Reading a nanobody interface on 8-oxo-dGTP diphosphatase

The surface this nanobody covers on Psychromonas 8-oxo-dGTP diphosphatase spans several strands, their neighboring loops and a short stretch of helix. It combines a patch of leucines and aromatic rings with scattered charged side chains, most of them positive. All structures and binding outcomes here are computed predictions, not measurements.

The target sequence is MQKKETISIAIVKNEQQQFLITRRQKGQHLAGKWEFPGGKVEGEESLEVAMIRELKEEVGLTAIEYTLFDSLKFQYDQLALSLNFFLVNNFTGEAKGLEGQELKWVSLAELDNYEFPKANISVIKKLS

The starting nanobody, which is the first baseline, is EVQLVESGGRLVRTGGSLRLSCAASGFIDSITYIGWFRQAPGKEREVVAAIDWSGGSTWHADFVKGRFTISRDNAKNTVYLQMNSLKPEDTAVYYCAAVAEDDDSEPGYRQYWGQGTQVTVSS

The two are predicted to dock like this:
Amino acid sequence: MQKKETISIAIVKNEQQQFLITRRQKGQHLAGKWEFPGGKVEGEESLEVAMIRELKEEVGLTAIEYTLFDSLKFQYDQLALSLNFFLVNNFTGEAKGLEGQELKWVSLAELDNYEFPKANISVIKKLS
Amino acid sequence: EVQLVESGGRLVRTGGSLRLSCAASGFIDSITYIGWFRQAPGKEREVVAAIDWSGGSTWHADFVKGRFTISRDNAKNTVYLQMNSLKPEDTAVYYCAAVAEDDDSEPGYRQYWGQGTQVTVSS
Repeated sequence: MQKKETISIAIVKNEQQQFLITRRQKGQHLAGKWEFPGGKVEGEESLEVAMIRELKEEVGLTAIEYTLFDSLKFQYDQLALSLNFFLVNNFTGEAKGLEGQELKWVSLAELDNYEFPKANISVIKKLS
Repeated sequence: EVQLVESGGRLVRTGGSLRLSCAASGFIDSITYIGWFRQAPGKEREVVAAIDWSGGSTWHADFVKGRFTISRDNAKNTVYLQMNSLKPEDTAVYYCAAVAEDDDSEPGYRQYWGQGTQVTVSS
């Protein structure tokens, strides 16, 4: 039997075809890099529930319509990690950095101007 | 990068208790989870217990449930394995290992290992 870590991530897209990104704060690993809202699946919640919870907690948005866009799985002996990216194309609320993070709405073309952690790059390329 | 240093392994009698420590340093906030593995002579390495770095939830292999307990001291960035009711079959080198975000490795996450600490349980 192996230990599995599961992470859910929200790629939020507004009606202007812009994506919500947030900036890692000072003191965090890879500080200053940009990312999509997300976090660890906790307890017995589903991938979807975890994505919805993390989006609300971090930026105050409530996801309404979403689809699983991509999943990345990594195996380390008996330890596993998965990253699950949802495309959120309908939501309510107004985005705020509720944990103090800087945030921006950026077009697909503008994503190339921002630095992301390496694990996110393949997913970003798939958005094209 | 993350460094892991184990300590506490020694010779104990069957039925005894022992506490192992794993001190983490470096980019420790990059850790997603950390745990204990063991490898007995001639056997494959096996996971013993693991703990989520941020959330503190724990997992234990069935062969150690009720006897071993993983825990974390956030103030010291140290993970412990409390081992009770030790048996000769628990004799092994015990390793601390973590999976952490690492932008210099593909695909951006990496497993880090300590050097191991020997636990020997005598009859």

Residues are numbered sequentially along each chain, not by an antibody scheme. Each mutant is made from and compared with the baseline, the best design so far.

Does E to Y at position 101, together with E to W at position 106, compromise recognition of the target? In the binder's CDR3, E101 forms a salt bridge with target R24, lies against H29 and L30, and hydrogen-bonds to H29 through its backbone. Binder E106 only grazes target K118.

Yes, predicted recognition is severely compromised, and the mutant has no reliable pose. The lost salt bridge is a plausible cause, but this pair cannot separate the two substitutions.

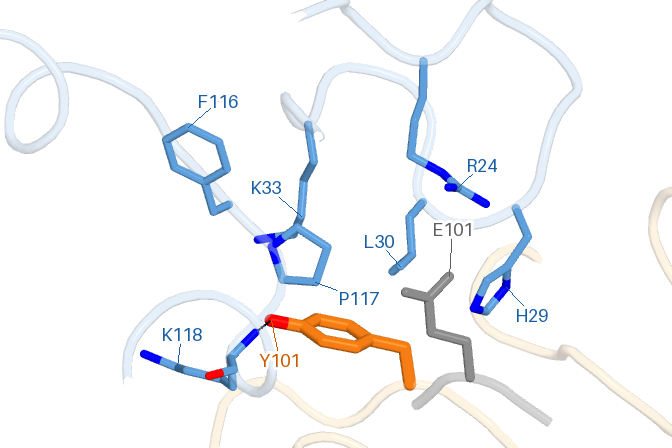
E to Y at position 101 is shown with the old side chain gray, the new one orange, and target residues including R24, H29 and L30 blue. Throughout, dashed lines are the polar contacts of just the one model drawn; only those that persist from model to model count as bonds in the text.

True or false: E to Y at position 101 alone, replacing the partner of target R24, changes binding very little.

False; predicted binding deteriorates sharply, again without a dependable pose. This substitution is damaging by itself, probably because tyrosine cannot supply the negative charge that complements arginine.

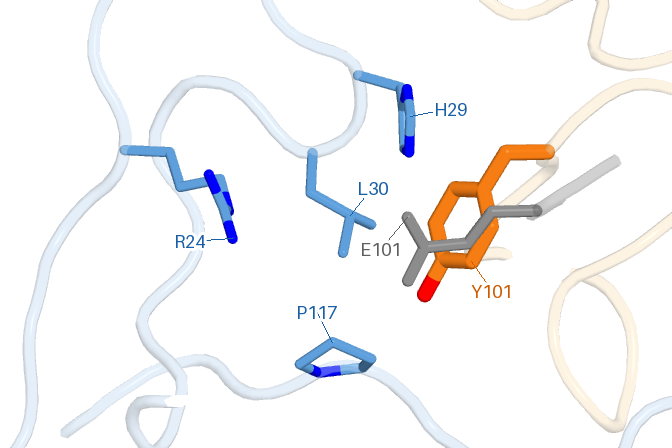
E to Y at position 101 is shown with target R24, H29, L30 and P117.

In your view, does Q to W at position 111 make the binder stick better? This CDR3 glutamine rests against target Y76.

No, it makes predicted binding much worse, and the binder's placement becomes uncertain. An aromatic neighbor does not guarantee useful stacking, and tryptophan may simply be too large here.

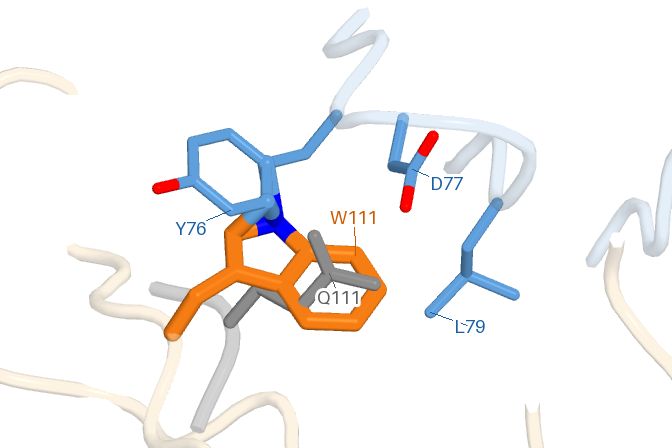
Q to W at position 111 is shown with target Y76, D77 and L79.

How does E to D at position 106 alter the interaction? The binder's glutamate makes only glancing contact with target K118.

The predicted interaction is greatly diminished, and no convincing complex emerges. Aspartate keeps the charge and is just one carbon shorter, so the faint original contact does not explain the loss.

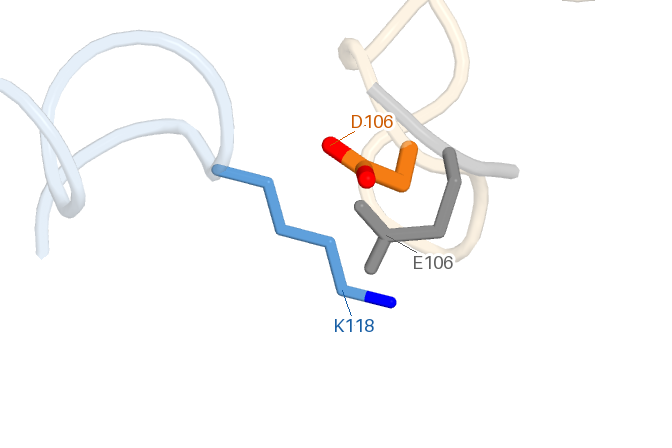
E to D at position 106 is shown with target K118.

Does D to W at position 103 compromise recognition? This CDR3 aspartate forms a salt bridge with target K33, nestles against L30, P117 and K118, and shares hydrogen bonds with K118.

Yes, predicted recognition is badly compromised, with no trustworthy pose to inspect. A bulky, neutral ring probably cannot replace a small acid in such a closely fitted polar site.

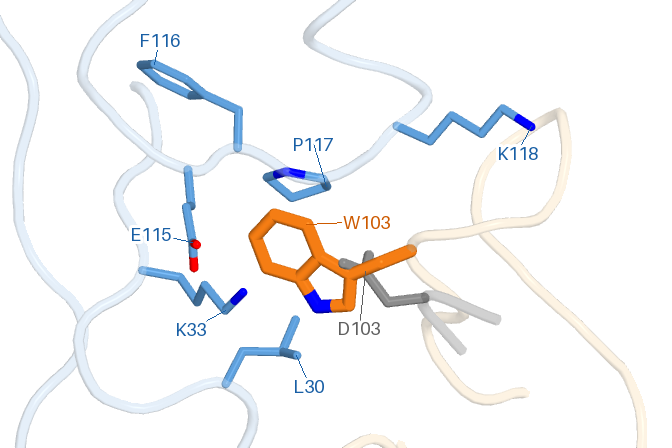
D to W at position 103 is shown with target residues including L30, K33, P117 and K118.

True or false: E to Q at position 101 with Y to T at position 109 changes binding very little. Binder E101 pairs with target R24. Binder Y109, also in CDR3, touches target L81, L83 and A119, and its backbone hydrogen-bonds to Y76.

False; predicted binding deteriorates greatly, and the pose is unresolved. Glutamine removes a charge and threonine removes much of a hydrophobic surface, so either or both could be responsible.

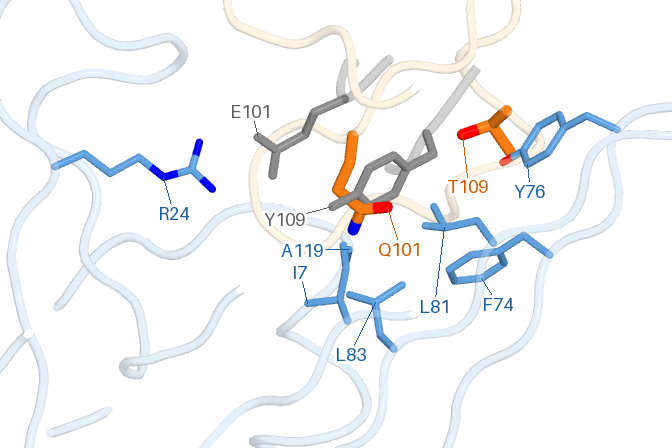
E to Q at position 101 and Y to T at position 109 are overlaid on the baseline pose near target R24, Y76, L81, L83 and A119.

Would you expect F to H at position 27 with Y to F at position 33 to make the binder stick better? In CDR1, F27 touches target H29, while Y33 lies against target E5, L79 and A80 and hydrogen-bonds to the A80 backbone.

Yes, the pair improves predicted binding, and this mutant becomes the baseline. Binder H27 still touches target H29. Binder F33 loses the hydrogen bond but keeps its packing and adds target K3. Elsewhere, binder W59 reaches target Q2, and target K40 trades its contacts with binder D52 for a hydrogen bond to the backbone of binder T32. Ring packing may matter more than the hydroxyl at position 33, though neither substitution can be credited alone.

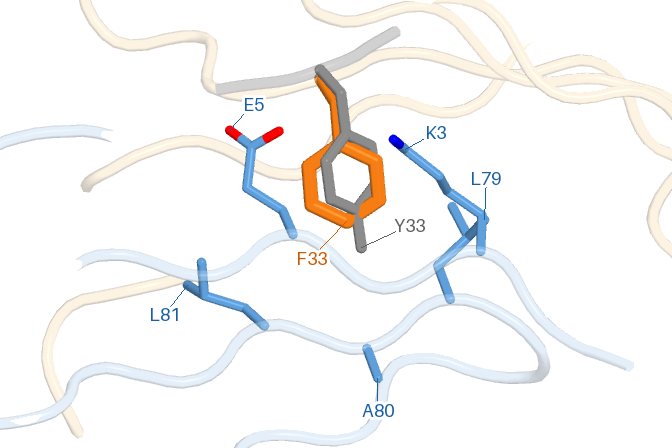
Y to F at position 33 is shown with target K3, E5, L79, A80 and L81.

How does S to G at position 30 alter the interaction? This CDR1 serine sits against target H29.

The predicted interaction is strongly diminished, and the binder finds no clear seat. Glycine removes the side chain and frees the backbone, which may unsettle the loop.

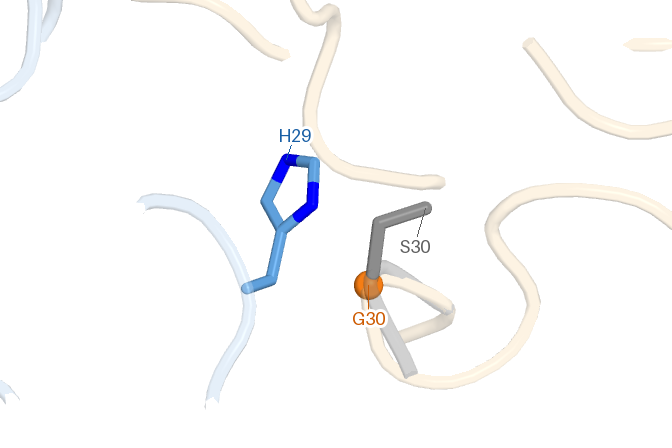
S to G at position 30 is overlaid on the baseline pose beside target H29.

Does T to L at position 32 compromise recognition? This CDR1 threonine hydrogen-bonds to target K40 through its backbone.

No, predicted recognition improves, and the leucine joins the baseline. It gives up that hydrogen bond and meets target L81, while binder Y109 gains contact with target L83. The longer, nonpolar side chain probably extends the binder's coverage of the hydrophobic strands.

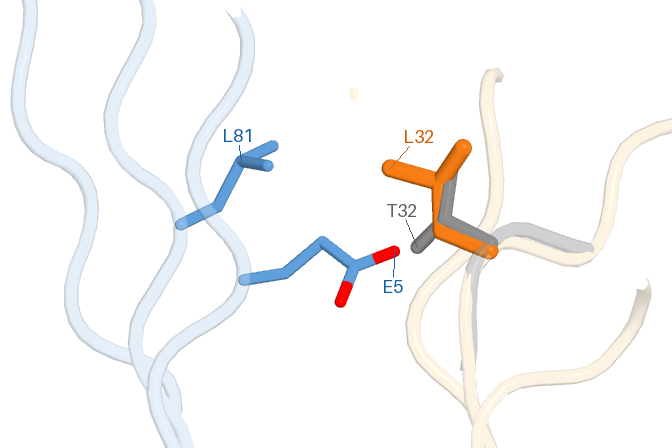
T to L at position 32 is shown with target E5 and L81.

True or false: E to Q at position 101 alone changes binding very little. In this baseline, the glutamate still pairs with target R24 and contacts H29 and L30.

False; predicted binding deteriorates markedly. Glutamine keeps the contacts with target H29 and L30, including the backbone hydrogen bond, but the salt bridge disappears, and binder F33 loses touch with target K3. Since the two side chains are nearly the same shape, charge is the likely difference.

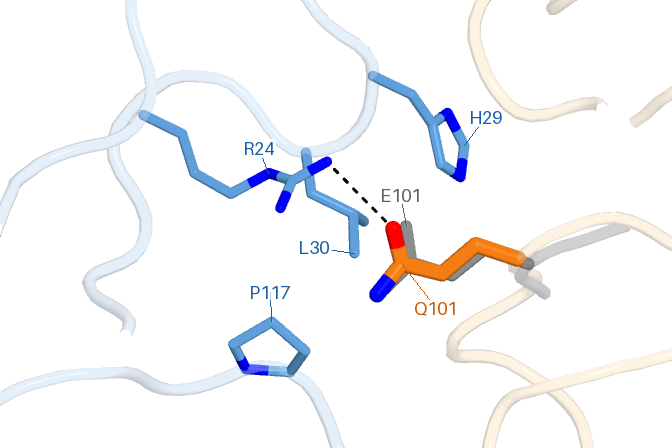
E to Q at position 101 is shown with target R24, H29, L30 and P117.

In your view, does D to G at position 29 make the binder stick better? In the baseline, this CDR1 aspartate only brushes target G27, Q28 and H29.

No, it makes predicted binding far worse, leaving no credible pose. Such light contacts do not account for the drop, although added loop flexibility might.

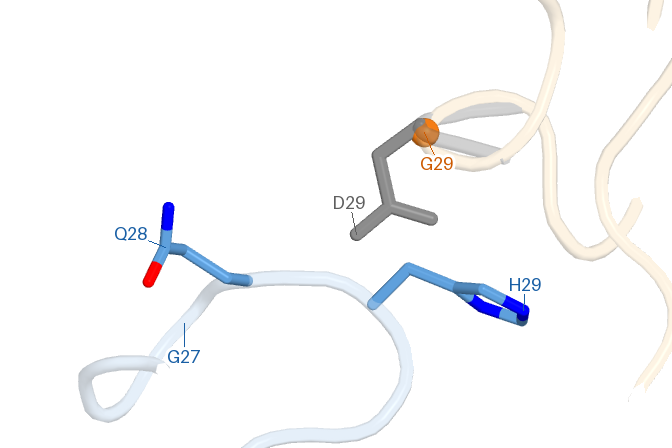
D to G at position 29 is overlaid on the baseline pose near target G27, Q28 and H29.

How does E to Y at position 101 alter the interaction now that the binder carries H27, L32 and F33? The glutamate's target partners remain R24, H29 and L30.

The predicted interaction is greatly diminished, with no settled arrangement. The CDR1 substitutions apparently cannot compensate for losing the acid opposite target R24.

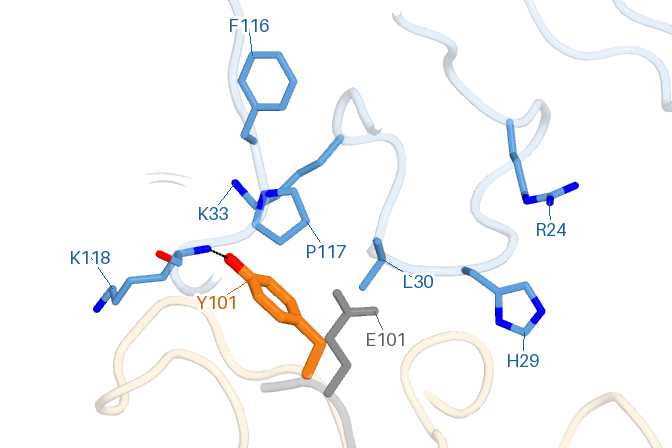
E to Y at position 101 is shown with target residues including R24, H29, L30 and K33.

Does L to F at position 32 compromise recognition? The binder's leucine lies against target L81.

Yes, predicted recognition is heavily compromised. Phenylalanine still touches target L81, but binder F33 exchanges target K3 for A80, binder D103 stops packing against target K118, and binder R45 loses a backbone hydrogen bond to target Q78. The broader, rigid ring may nudge the interface out of alignment.

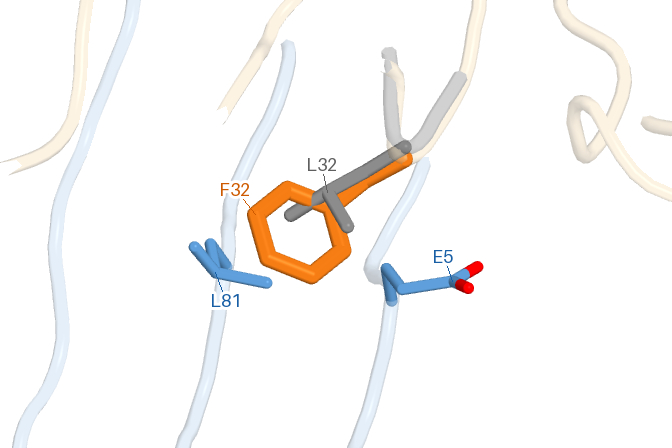
L to F at position 32 is shown with target E5 and L81.

True or false: G to D at position 55 with V to G at position 99 changes binding very little. Binder G55, in CDR2, has no consistent target contact, while V99, in CDR3, rests on target Y76 and L79.

False; predicted binding deteriorates steeply, and the complex cannot be modeled reliably. Losing valine's hydrophobic contact is a reasonable suspect, but replacing glycine could also strain CDR2, and the effects are not separated.

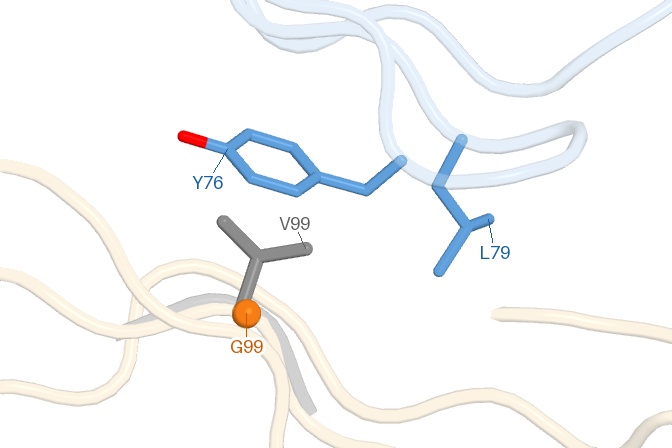
V to G at position 99 is overlaid on the baseline pose beside target Y76 and L79.

Would you expect D to R at position 52 to make the binder stick better? In the current baseline, this CDR2 aspartate forms salt bridges with both target K3 and K40, but also sits near the negative target E5.

No, it makes predicted binding much worse, and no firm pose results. Facing two lysines with a larger, positive side chain probably costs more than any attraction to target E5 returns.

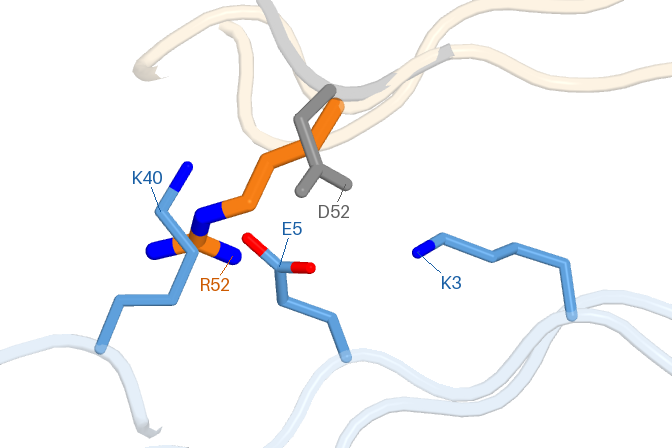
D to R at position 52 is overlaid on the baseline pose near target K3, E5 and K40.

How does P to D at position 107 alter the interaction? This CDR3 proline touches target F74 and shares a backbone-to-backbone hydrogen bond with target A119.

The predicted interaction is enhanced, and this mutant becomes the baseline. Aspartate keeps the contact with target F74 but not the bond to A119. The backbone of binder S105 now hydrogen-bonds to target K118, and binder S54 bonds to target K40 through its backbone instead of its side chain. Binder R45 loses its bond to target Q78, and binder E101 its contact with target L30. Releasing proline's constraint may let the loop settle better, but these mixed changes give no clear explanation.

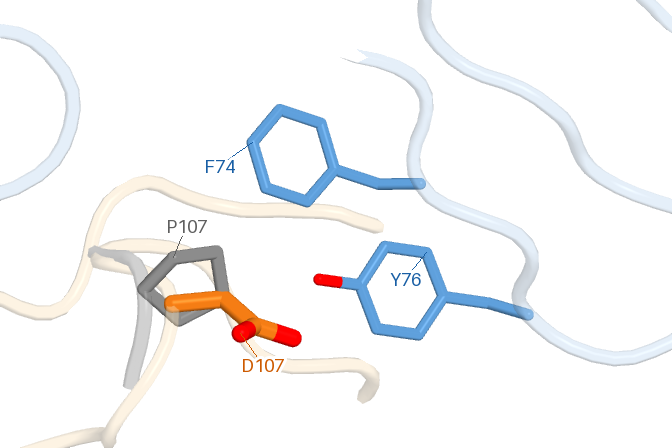
P to D at position 107 is shown with target F74 and Y76.

The best design overall carries F to H at position 27, T to L at position 32, Y to F at position 33 and P to D at position 107. It is predicted to bind far better than the start, with a confidently modeled interface.

Its sequence is EVQLVESGGRLVRTGGSLRLSCAASGHIDSILFIGWFRQAPGKEREVVAAIDWSGGSTWHADFVKGRFTISRDNAKNTVYLQMNSLKPEDTAVYYCAAVAEDDDSEDGYRQYWGQGTQVTVSS

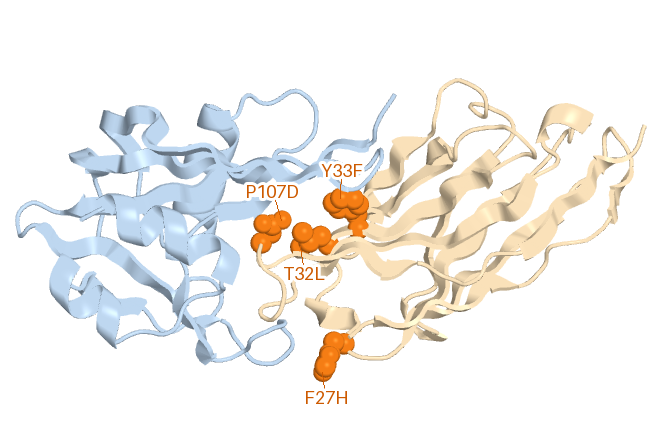
The whole final complex is shown with the target pale blue, the binder pale orange, and the side chains that differ from the start as orange spheres.

For this target, the predictions favor acids facing its positive residues: binder E101 against target R24, binder D103 against target K33, and binder D52 against target K3 and K40. The case for charge is clearest at position 101, where even glutamine falls far short. They also favor well-fitted hydrophobic cover over target Y76, L79, L81 and L83, supplied by binder L32, F33, V99 and Y109. Leucine outperforms both threonine and phenylalanine at position 32, whereas the other three positions are varied only in paired substitutions. Aspartate is preferred to proline at position 107.

The predictions disfavor neutralizing binder position 101, reversing the charge at 52, and placing tryptophan at 103 or 111. They also argue against glycine at 29 or 30 and against shortening the glutamate at 106, so even a residue with little target contact may need to be kept.